# Replacements in a nanobody against a fibronectin type-III domain-containing protein

Our target was a fibronectin type-III domain-containing protein.

Target sequence: MPAPDLEIVAGTTFGFEVTWEDGSGTQTPIDISGCAVRFQVRTGTDKLLVDCSTENGCIEVTDPATGIIAVQVKPEQTRGHYPSQWEGADYELRVYFPSGDVYSILRGRAKLLRGAIHD

Starting nanobody, numbered sequentially rather than by an antibody scheme: QVQLVESGGGLVQPGGSLRLSCAASGITGRVTSMGWYRQAPGKQRELVARSYDDGRTEYADSVKGRFTISRDNDKSTVYLQMNSLKPEDTAVYYCNIEEYYPEHGVVLRSWGQGTQVTVSS

Here is the predicted structure of the unmutated complex.
């Protein structure tokens, strides 16, 4: 099954939560203690539109032993954006282990919407 | 992405009953569970009840014997029957759905906007 497309309203708080599970068939959450996490949205021409990480406070690992990752895109990251800037945009969520291993755990399309309120 | 619509909240006297409903649409993953959480002012969000796709149910100790979770036949709507309500049940109740994406090995958790339940004399 493909991952969901994300629809983000410009200038608003946008969030989601994921848990990463062992693919061994037991569906056991992967312990991500000590890991960094990054969420980015980029255009097909590699322009960075959103940059969230555990380092900049936009991502919280709320229970590292059970792998619960909360991503919150802050309003200022999308304020002033227009849907045309997001043409062909994709998102990716990555987990970085202290060992140096890096995993891409979720990828999909990203779309920007504009509401009637302009800040 | 999934949309969750909650209903059935309100104001009720101690000892009363309410039935919460949550309808899901836009499901793209394998639904592994649907459930209810609650959050009172100044407290962390806590599990109330959860129904798994294999038929198992899970309840918080504080609600066992008083609350019953159920799902309709197509499994896109989940209900919470709340009986013998107490003032400490006062909270915003959130519907939750978990969708598994096997090609990614992730569970995506989606939340409704919440429905207020107030139990007071």
């Amino acid at each position: 099954m493909p991952a969901p497309d994300l629809e983000i309203v410009a200038g608003t708080t946008f969030g989601f939560e994921v848990t990463w599970e062992d693919g061994s068939g037991t569906q056991t959450p992967i312990d991500i203690s000590g890991c960094a996490v990054r969420f980015q949205v980029r255009t097909g021409t590699d322009k960075l539109l959103v940059d969230c990480s555990t380092e900049n406070g936009c991502i919280e690992v709320t229970d590292p032993a059970t792998g619960i990752i909360a991503v919150q895109v802050k309003p200022e990251q999308t304020r002033g954006h227009y849907p045309s800037q997001w043409e062909g945009a994709d998102y990716e969520l990555r987990v970085y282990f202290p060992s140096g291993d890096v995993y891409s755990i979720l990828r999909g399309r990203a779309k920007l919407l504009r509401g009637a309120i302009h800040d | 992405q999934v949309q969750l619509v909650e209903s059935g909240g309100g104001l009720v006297q101690p000892g009363g009953s309410l039935r919460l409903s949550c309808a899901a649409s836009g499901i793209t993953g394998r639904v592994t569970s649907m459930g209810w959480y609650r959050q009172a002012p100044g407290k962390q969000r806590e599990l109330v009840a959860r129904s798994y796709d294999d038929g198992r149910t899970e309840y918080a100790d504080s609600v066992k014997g008083r609350f019953t979770i159920s799902r309709d036949n197509d499994k896109s709507t989940v209900y919470l029957q709340m009986n013998s309500l107490k003032p400490e049940d006062t909270a915003v109740y959130y519907c939750n759905i978990e969708e598994y994406y096997p090609e990614h090995g992730v569970v995506l958790r989606s939340w409704g906007q919440g429905t207020q339940v107030t139990v007071s004399s």

Every structure here was computed, and every effect rests on a prediction model's assessment of the interface, not on measurement.

## 1. V106I

We began in the binder's CDR3 loop with V106I, which left predicted affinity about the same. Valine lay against target W20 and I105. Isoleucine kept both and reached target V18, while binder H104 lost touch with target I105. The starting design remained the parent sequence, the best so far, which only an improvement displaced.

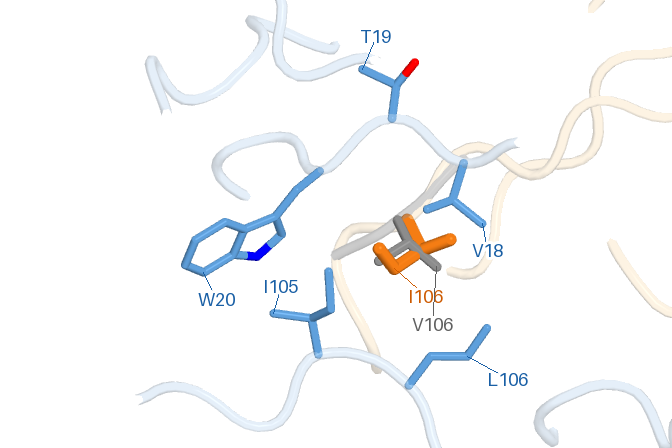
V106I is shown near target V18, W20 and I105, with the old side chain gray, the new one orange and target residues blue. Dashes in these pictures mark polar contacts in a single prediction; only those that persist from model to model count as bonds in the text.

## 2. E103D and R109V

Two CDR3 replacements, E103D and R109V, were together predicted to be tolerated, without gain. Valine kept the backbone hydrogen bond to target E17 but gave up arginine's salt bridge. Aspartate bonded to the backbone of target M1, which glutamate had only grazed, and binder P102 also met M1. These changes may have offset each other.

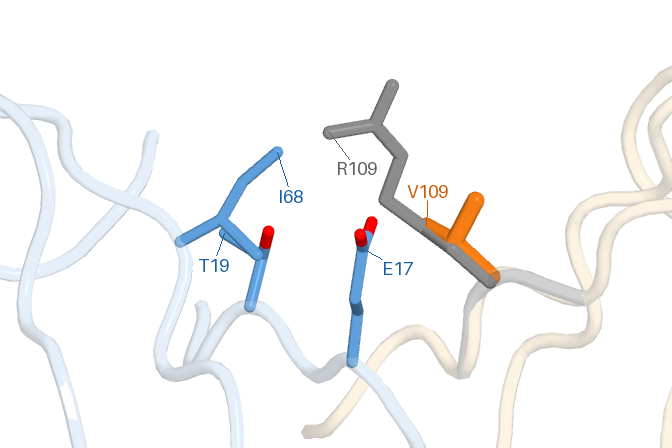
R109V is shown with target E17, T19 and I68.

## 3. Y101R

With Y101R, also in CDR3, predicted affinity decreased. Tyrosine had rested on target P2, A3 and P4, whereas the arginine variant could not be placed reliably. That small, nonpolar stretch of loop probably suited a flat ring better than a flexible, charged chain.

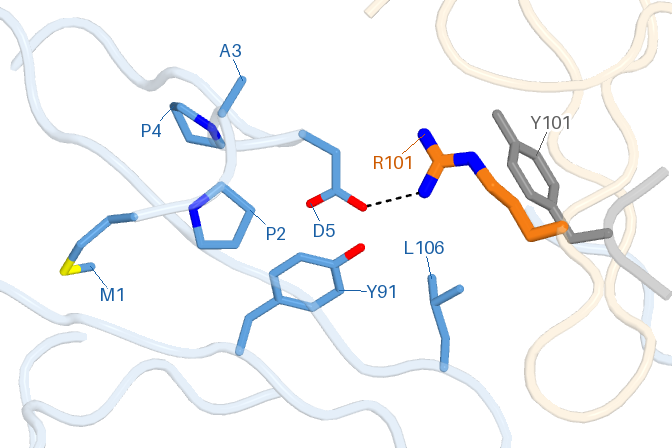
Y101R appears beside target M1 through D5, Y91 and L106.

## 4. V106Y

V106Y was predicted to be severely damaging. Valine's contacts with target W20 and I105 gave way to an uncertain arrangement. Tyrosine may simply have been too large for the space.

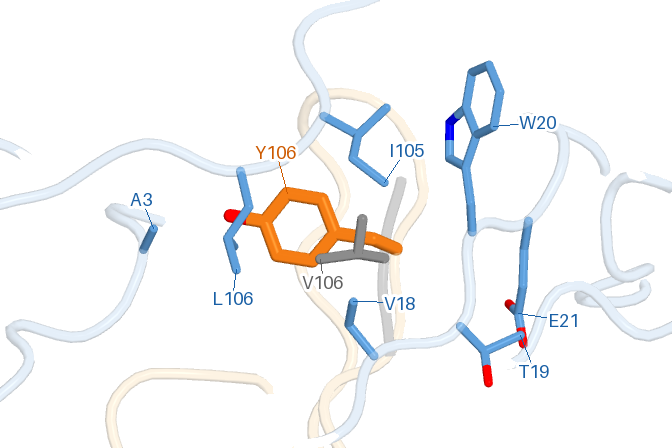
V106Y is drawn among target V18, W20, I105 and L106.

## 5. T28R and R109N

Pairing T28R in CDR1 with R109N in CDR3 decreased predicted affinity. Binder position 28 stayed peripheral, brushing target M1 and D5 instead of M1 and P4. Asparagine held the backbone bond to target E17 without the salt bridge. Since step 2 had lost that bridge at no net cost, we could not assign the decrease to either replacement.

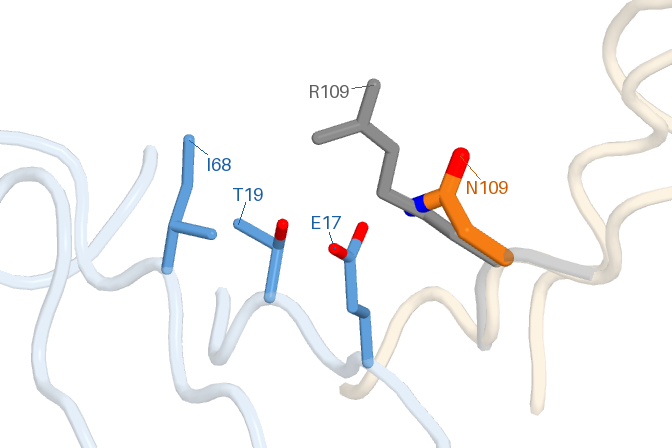
R109N is shown near target E17, T19 and I68.

## 6. V106T

The replacement V106T was predicted to be tolerated. Threonine traded valine's packing on target W20 and I105 for target V18 and L106, and hydrogen-bonded to the backbone of target I105. Binder H104 also reached target R107. Threonine's resemblance to valine in shape suggested that size mattered more here than strict hydrophobicity.

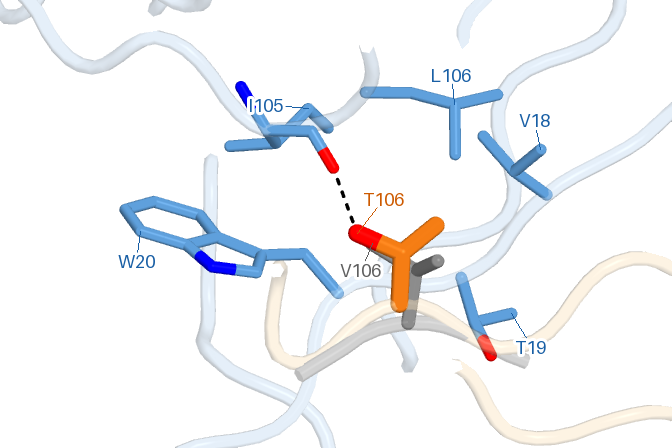
V106T appears with target V18, W20, I105 and L106.

## 7. H104I

Predicted affinity hardly moved with H104I in CDR3. Histidine had touched target A3, I105 and L106, and isoleucine retained only A3, so the other two contacts seemed dispensable. The parent sequence was still the starting one.

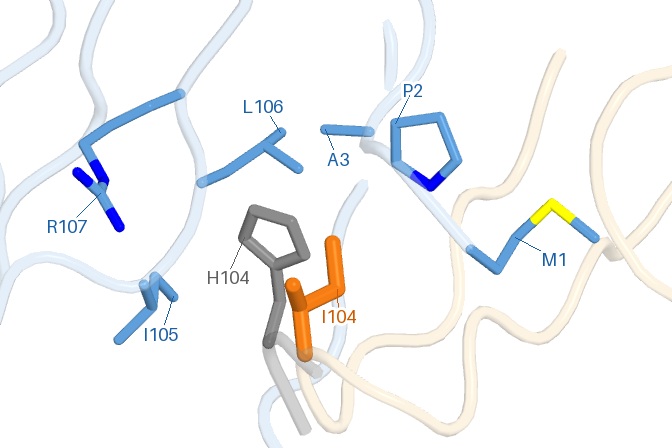
H104I is drawn beside target A3, I105 and L106.

## 8. G105Q

Next door, G105Q increased predicted affinity. Glycine had offered just a backbone-to-backbone hydrogen bond with target E21. Glutamine preserved it, added another bond to the E21 backbone and leaned on target G23. A long, polar side chain plausibly suited the accessible backbone of this target loop. G105Q entered the parent sequence.

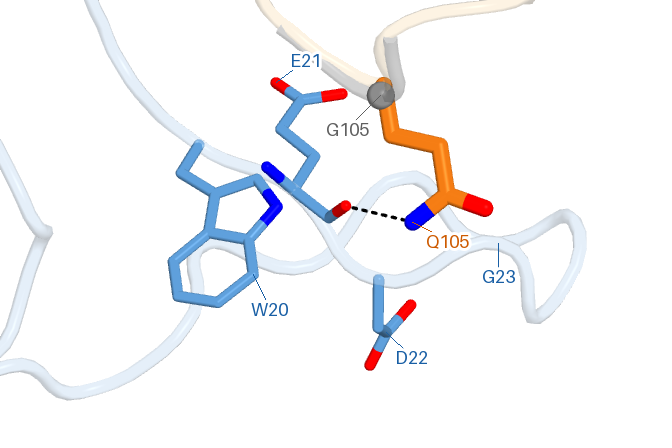
G105Q is shown with target W20, E21, D22 and G23.

## 9. Y101N

Predicted affinity decreased sharply with Y101N. Where tyrosine had covered target P2, A3 and P4, no dependable placement emerged for asparagine. A short, polar amide was probably a poor substitute for a ring lying against prolines.

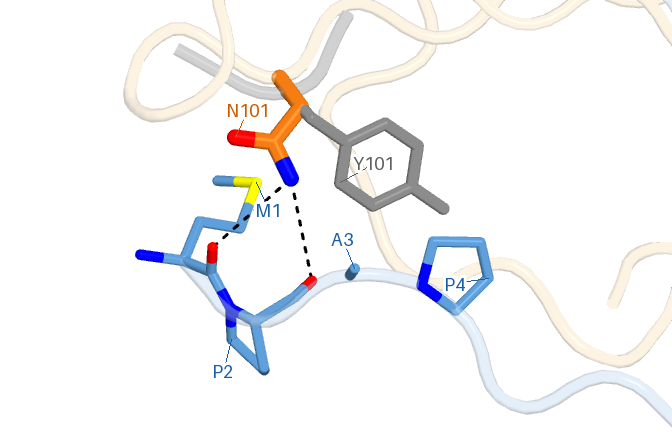
Y101N appears next to target M1, P2, A3 and P4.

## 10. Y101L and L108P

Together, Y101L and L108P in CDR3 were predicted to be highly damaging. Tyrosine had contacted target P2 through P4, and leucine target F16, but neither new residue could be positioned with confidence. Losing the ring could have been responsible, as could putting proline amid binder residues that paired with a target strand. This step did not separate the two.

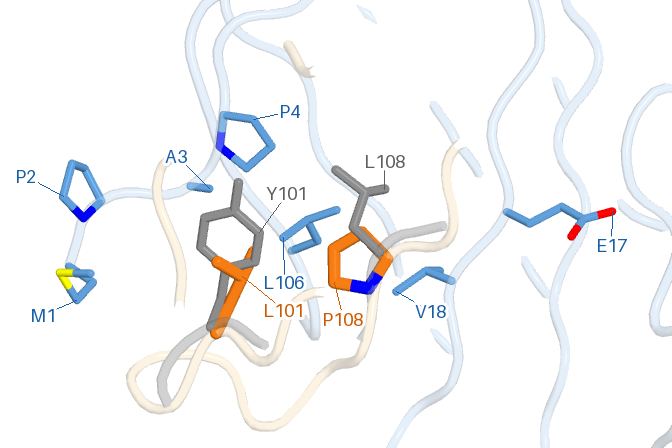
Y101L and L108P are drawn with target P2, A3, P4, E17, V18 and L106.

## 11. V107M

V107M in CDR3 was predicted to be neutral and was not retained. Methionine kept the backbone bond to target T19 but lost valine's contact with target E21, while binder Y100 gained one with target Q27. This position appeared to work mainly through its backbone.

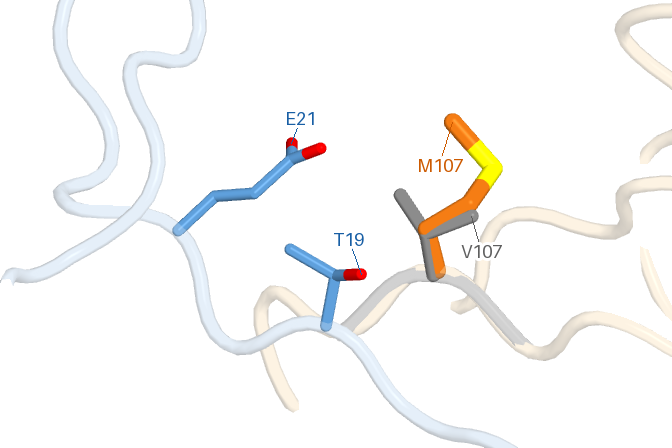
V107M is shown beside target T19 and E21.

## 12. H104M and L108I

Combining H104M with L108I left predicted affinity essentially unchanged. Methionine touched target A3 and L106, just as histidine did in this parent sequence. At binder position 108, isoleucine exchanged leucine's contact with target F16 for target P4 and L106, apparently an even trade of nonpolar surfaces.

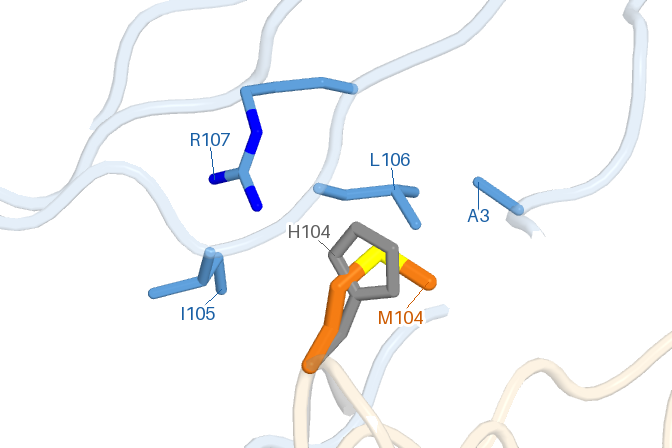
H104M appears among target A3, I105, L106 and R107.

## 13. R109H

R109H was predicted to be advantageous. In the current parent sequence, arginine made only the backbone bond to target E17, with no salt bridge. Histidine maintained that bond, settled against target E17, V18 and T19, and hydrogen-bonded to T19. Its compact, polar ring likely fitted the strand's surface in a way valine and asparagine had not. R109H was carried forward alongside G105Q.

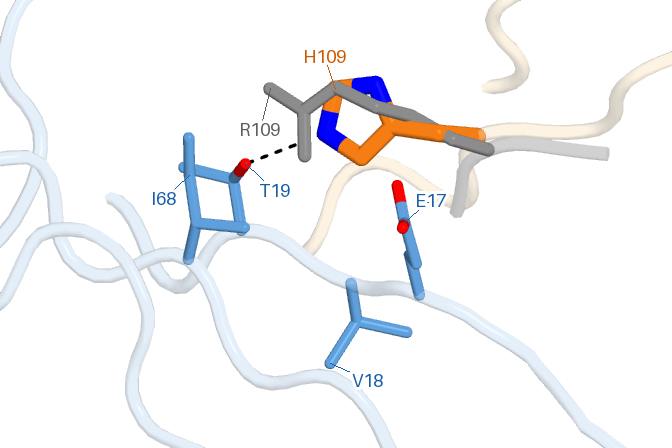
R109H is drawn with target E17, V18, T19 and I68.

## 14. R30S

Over in CDR1, R30S made no appreciable difference to predicted affinity. Serine contacted target M1, as arginine had, and binder P102 picked up M1 too. Neither length nor positive charge seemed necessary here.

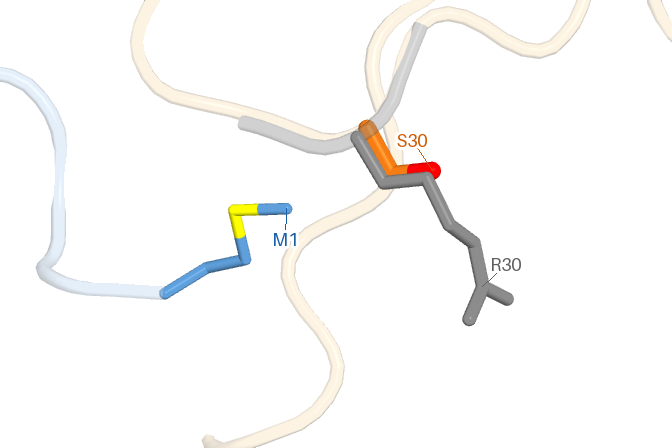
R30S is shown next to target M1.

## 15. V107M and L108W

When V107M came with L108W, predicted affinity increased. Methionine reproduced valine's backbone bond to target T19 and its contact with target E21. Leucine had touched only target F16, but tryptophan spanned target P4, L6, F16, V18 and L106. Binder V106 also gained target V18 and L106, and binder Y100 gained target Q27.

Because V107M alone had been neutral in an earlier parent sequence, the likelier cause was tryptophan's broad ring covering a hydrophobic patch, although L108W was never tried alone. Both replacements joined the parent sequence.

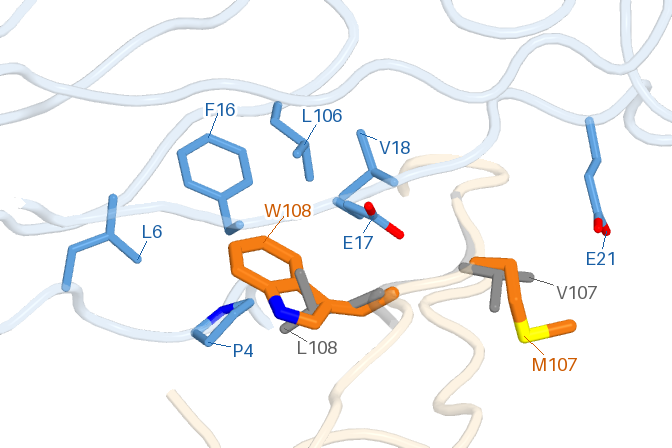
L108W and V107M appear with target P4, L6, F16, V18, E21 and L106.

## 16. R30H

R30H was predicted to be tolerated but brought no benefit. Histidine took over arginine's contact with target M1, again suggesting an undemanding position.

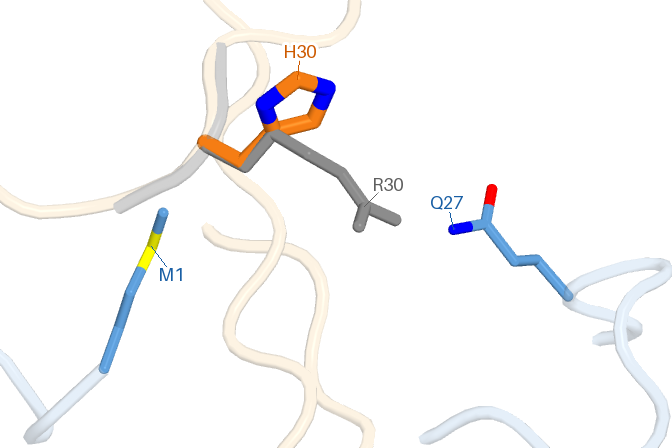
R30H is drawn near target M1 and Q27.

## 17. R30F

Predicted affinity also held steady with R30F. Phenylalanine only skimmed target M1, so arginine's fuller contact had probably contributed little. Arginine stayed in the parent sequence.

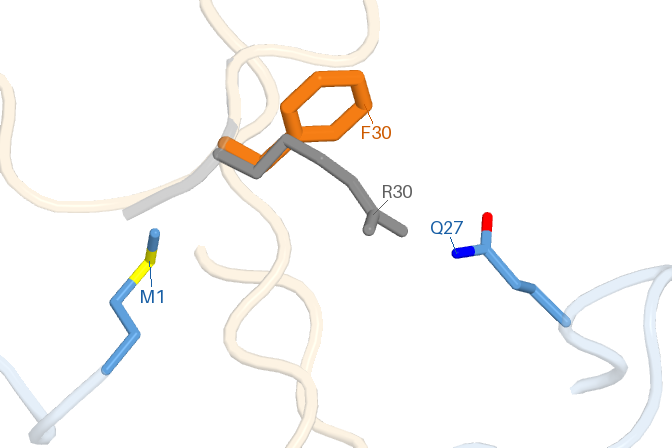
R30F is shown with target M1 and Q27.

## 18. Y100L and E103L

The CDR3 pair Y100L and E103L brought a large decrease in predicted affinity. The leucines still touched target Q27 and M1, respectively, but glutamate's hydrogen bond to the M1 backbone disappeared. Binder Q105 and H109 each lost a bond too, to the backbones of target E21 and T19. Those wider losses hinted that the loop had shifted, though neither replacement could be singled out.

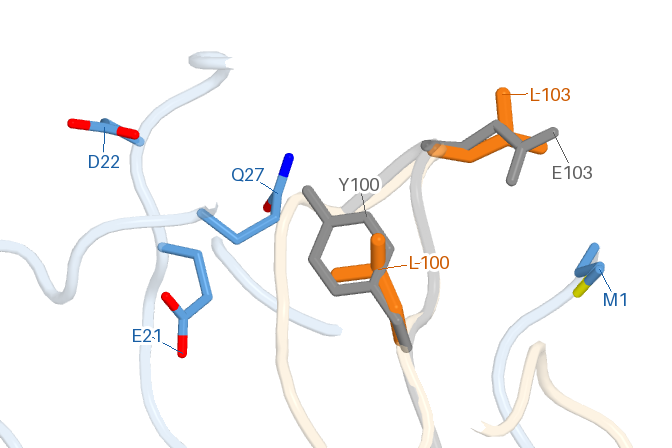
Y100L and E103L appear with target M1, E21, D22 and Q27.

## 19. Y101I

Y101I was predicted to be strongly damaging. Isoleucine kept tyrosine's contacts with target A3 and P4 but missed P2, and binder H109 lost its bond to the backbone of target T19. Hydrophobicity alone seemed insufficient, and the ring's reach and flatness probably mattered.

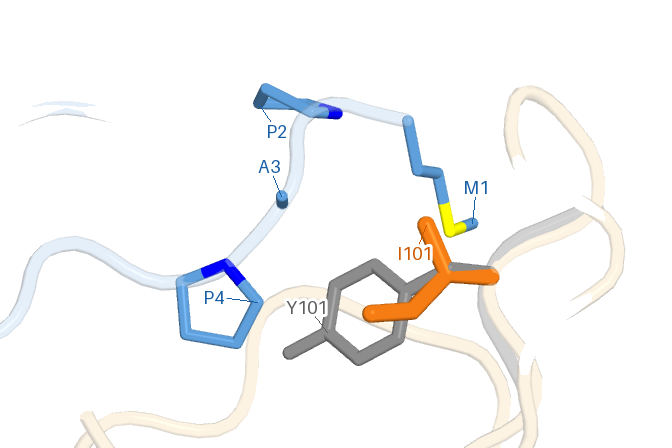
Y101I is drawn beside target M1, P2, A3 and P4.

## The resulting design and its lessons

The best design carried G105Q, V107M, L108W and R109H, and its predicted affinity was far above that of the start.

Final sequence: QVQLVESGGGLVQPGGSLRLSCAASGITGRVTSMGWYRQAPGKQRELVARSYDDGRTEYADSVKGRFTISRDNDKSTVYLQMNSLKPEDTAVYYCNIEEYYPEHQVMWHSWGQGTQVTVSS

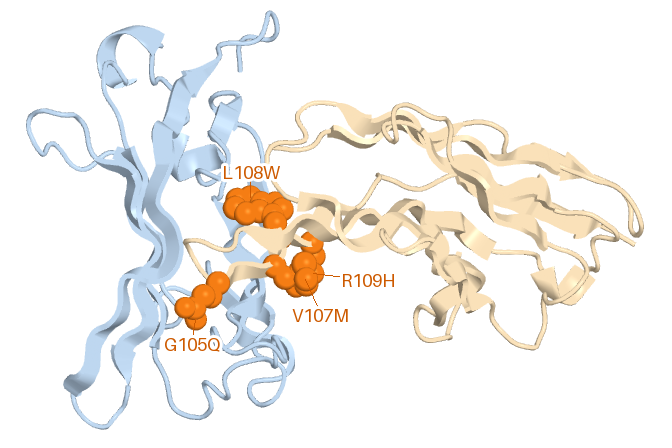
The whole final complex is shown with the target pale blue, the binder pale orange and the side chains that differ from the start as orange spheres.

So what did this target want? In the confidently modelled final interface, CDR3 made most of the contacts, joined by CDR1 R30 and framework Q1 and W111. Binder positions 105, 107 and 109 paired their backbones with target E21, T19 and E17. On that foundation, the predictions favored side chains that added hydrogen bonds and packing: glutamine at 105 and histidine at 109. They also favored tyrosine at 101 against the target's prolines and, most likely, tryptophan at 108 across the patch around target F16. Binder position 106 accepted compact, branched side chains, 107 took valine or methionine, and 30 and 104 were permissive.

The predictions argued against replacing binder Y101 or putting a bulky ring at 106. With less certainty about which replacement was at fault, they also discouraged proline at 108, T28R combined with R109N, and leucines at 100 and 103 together.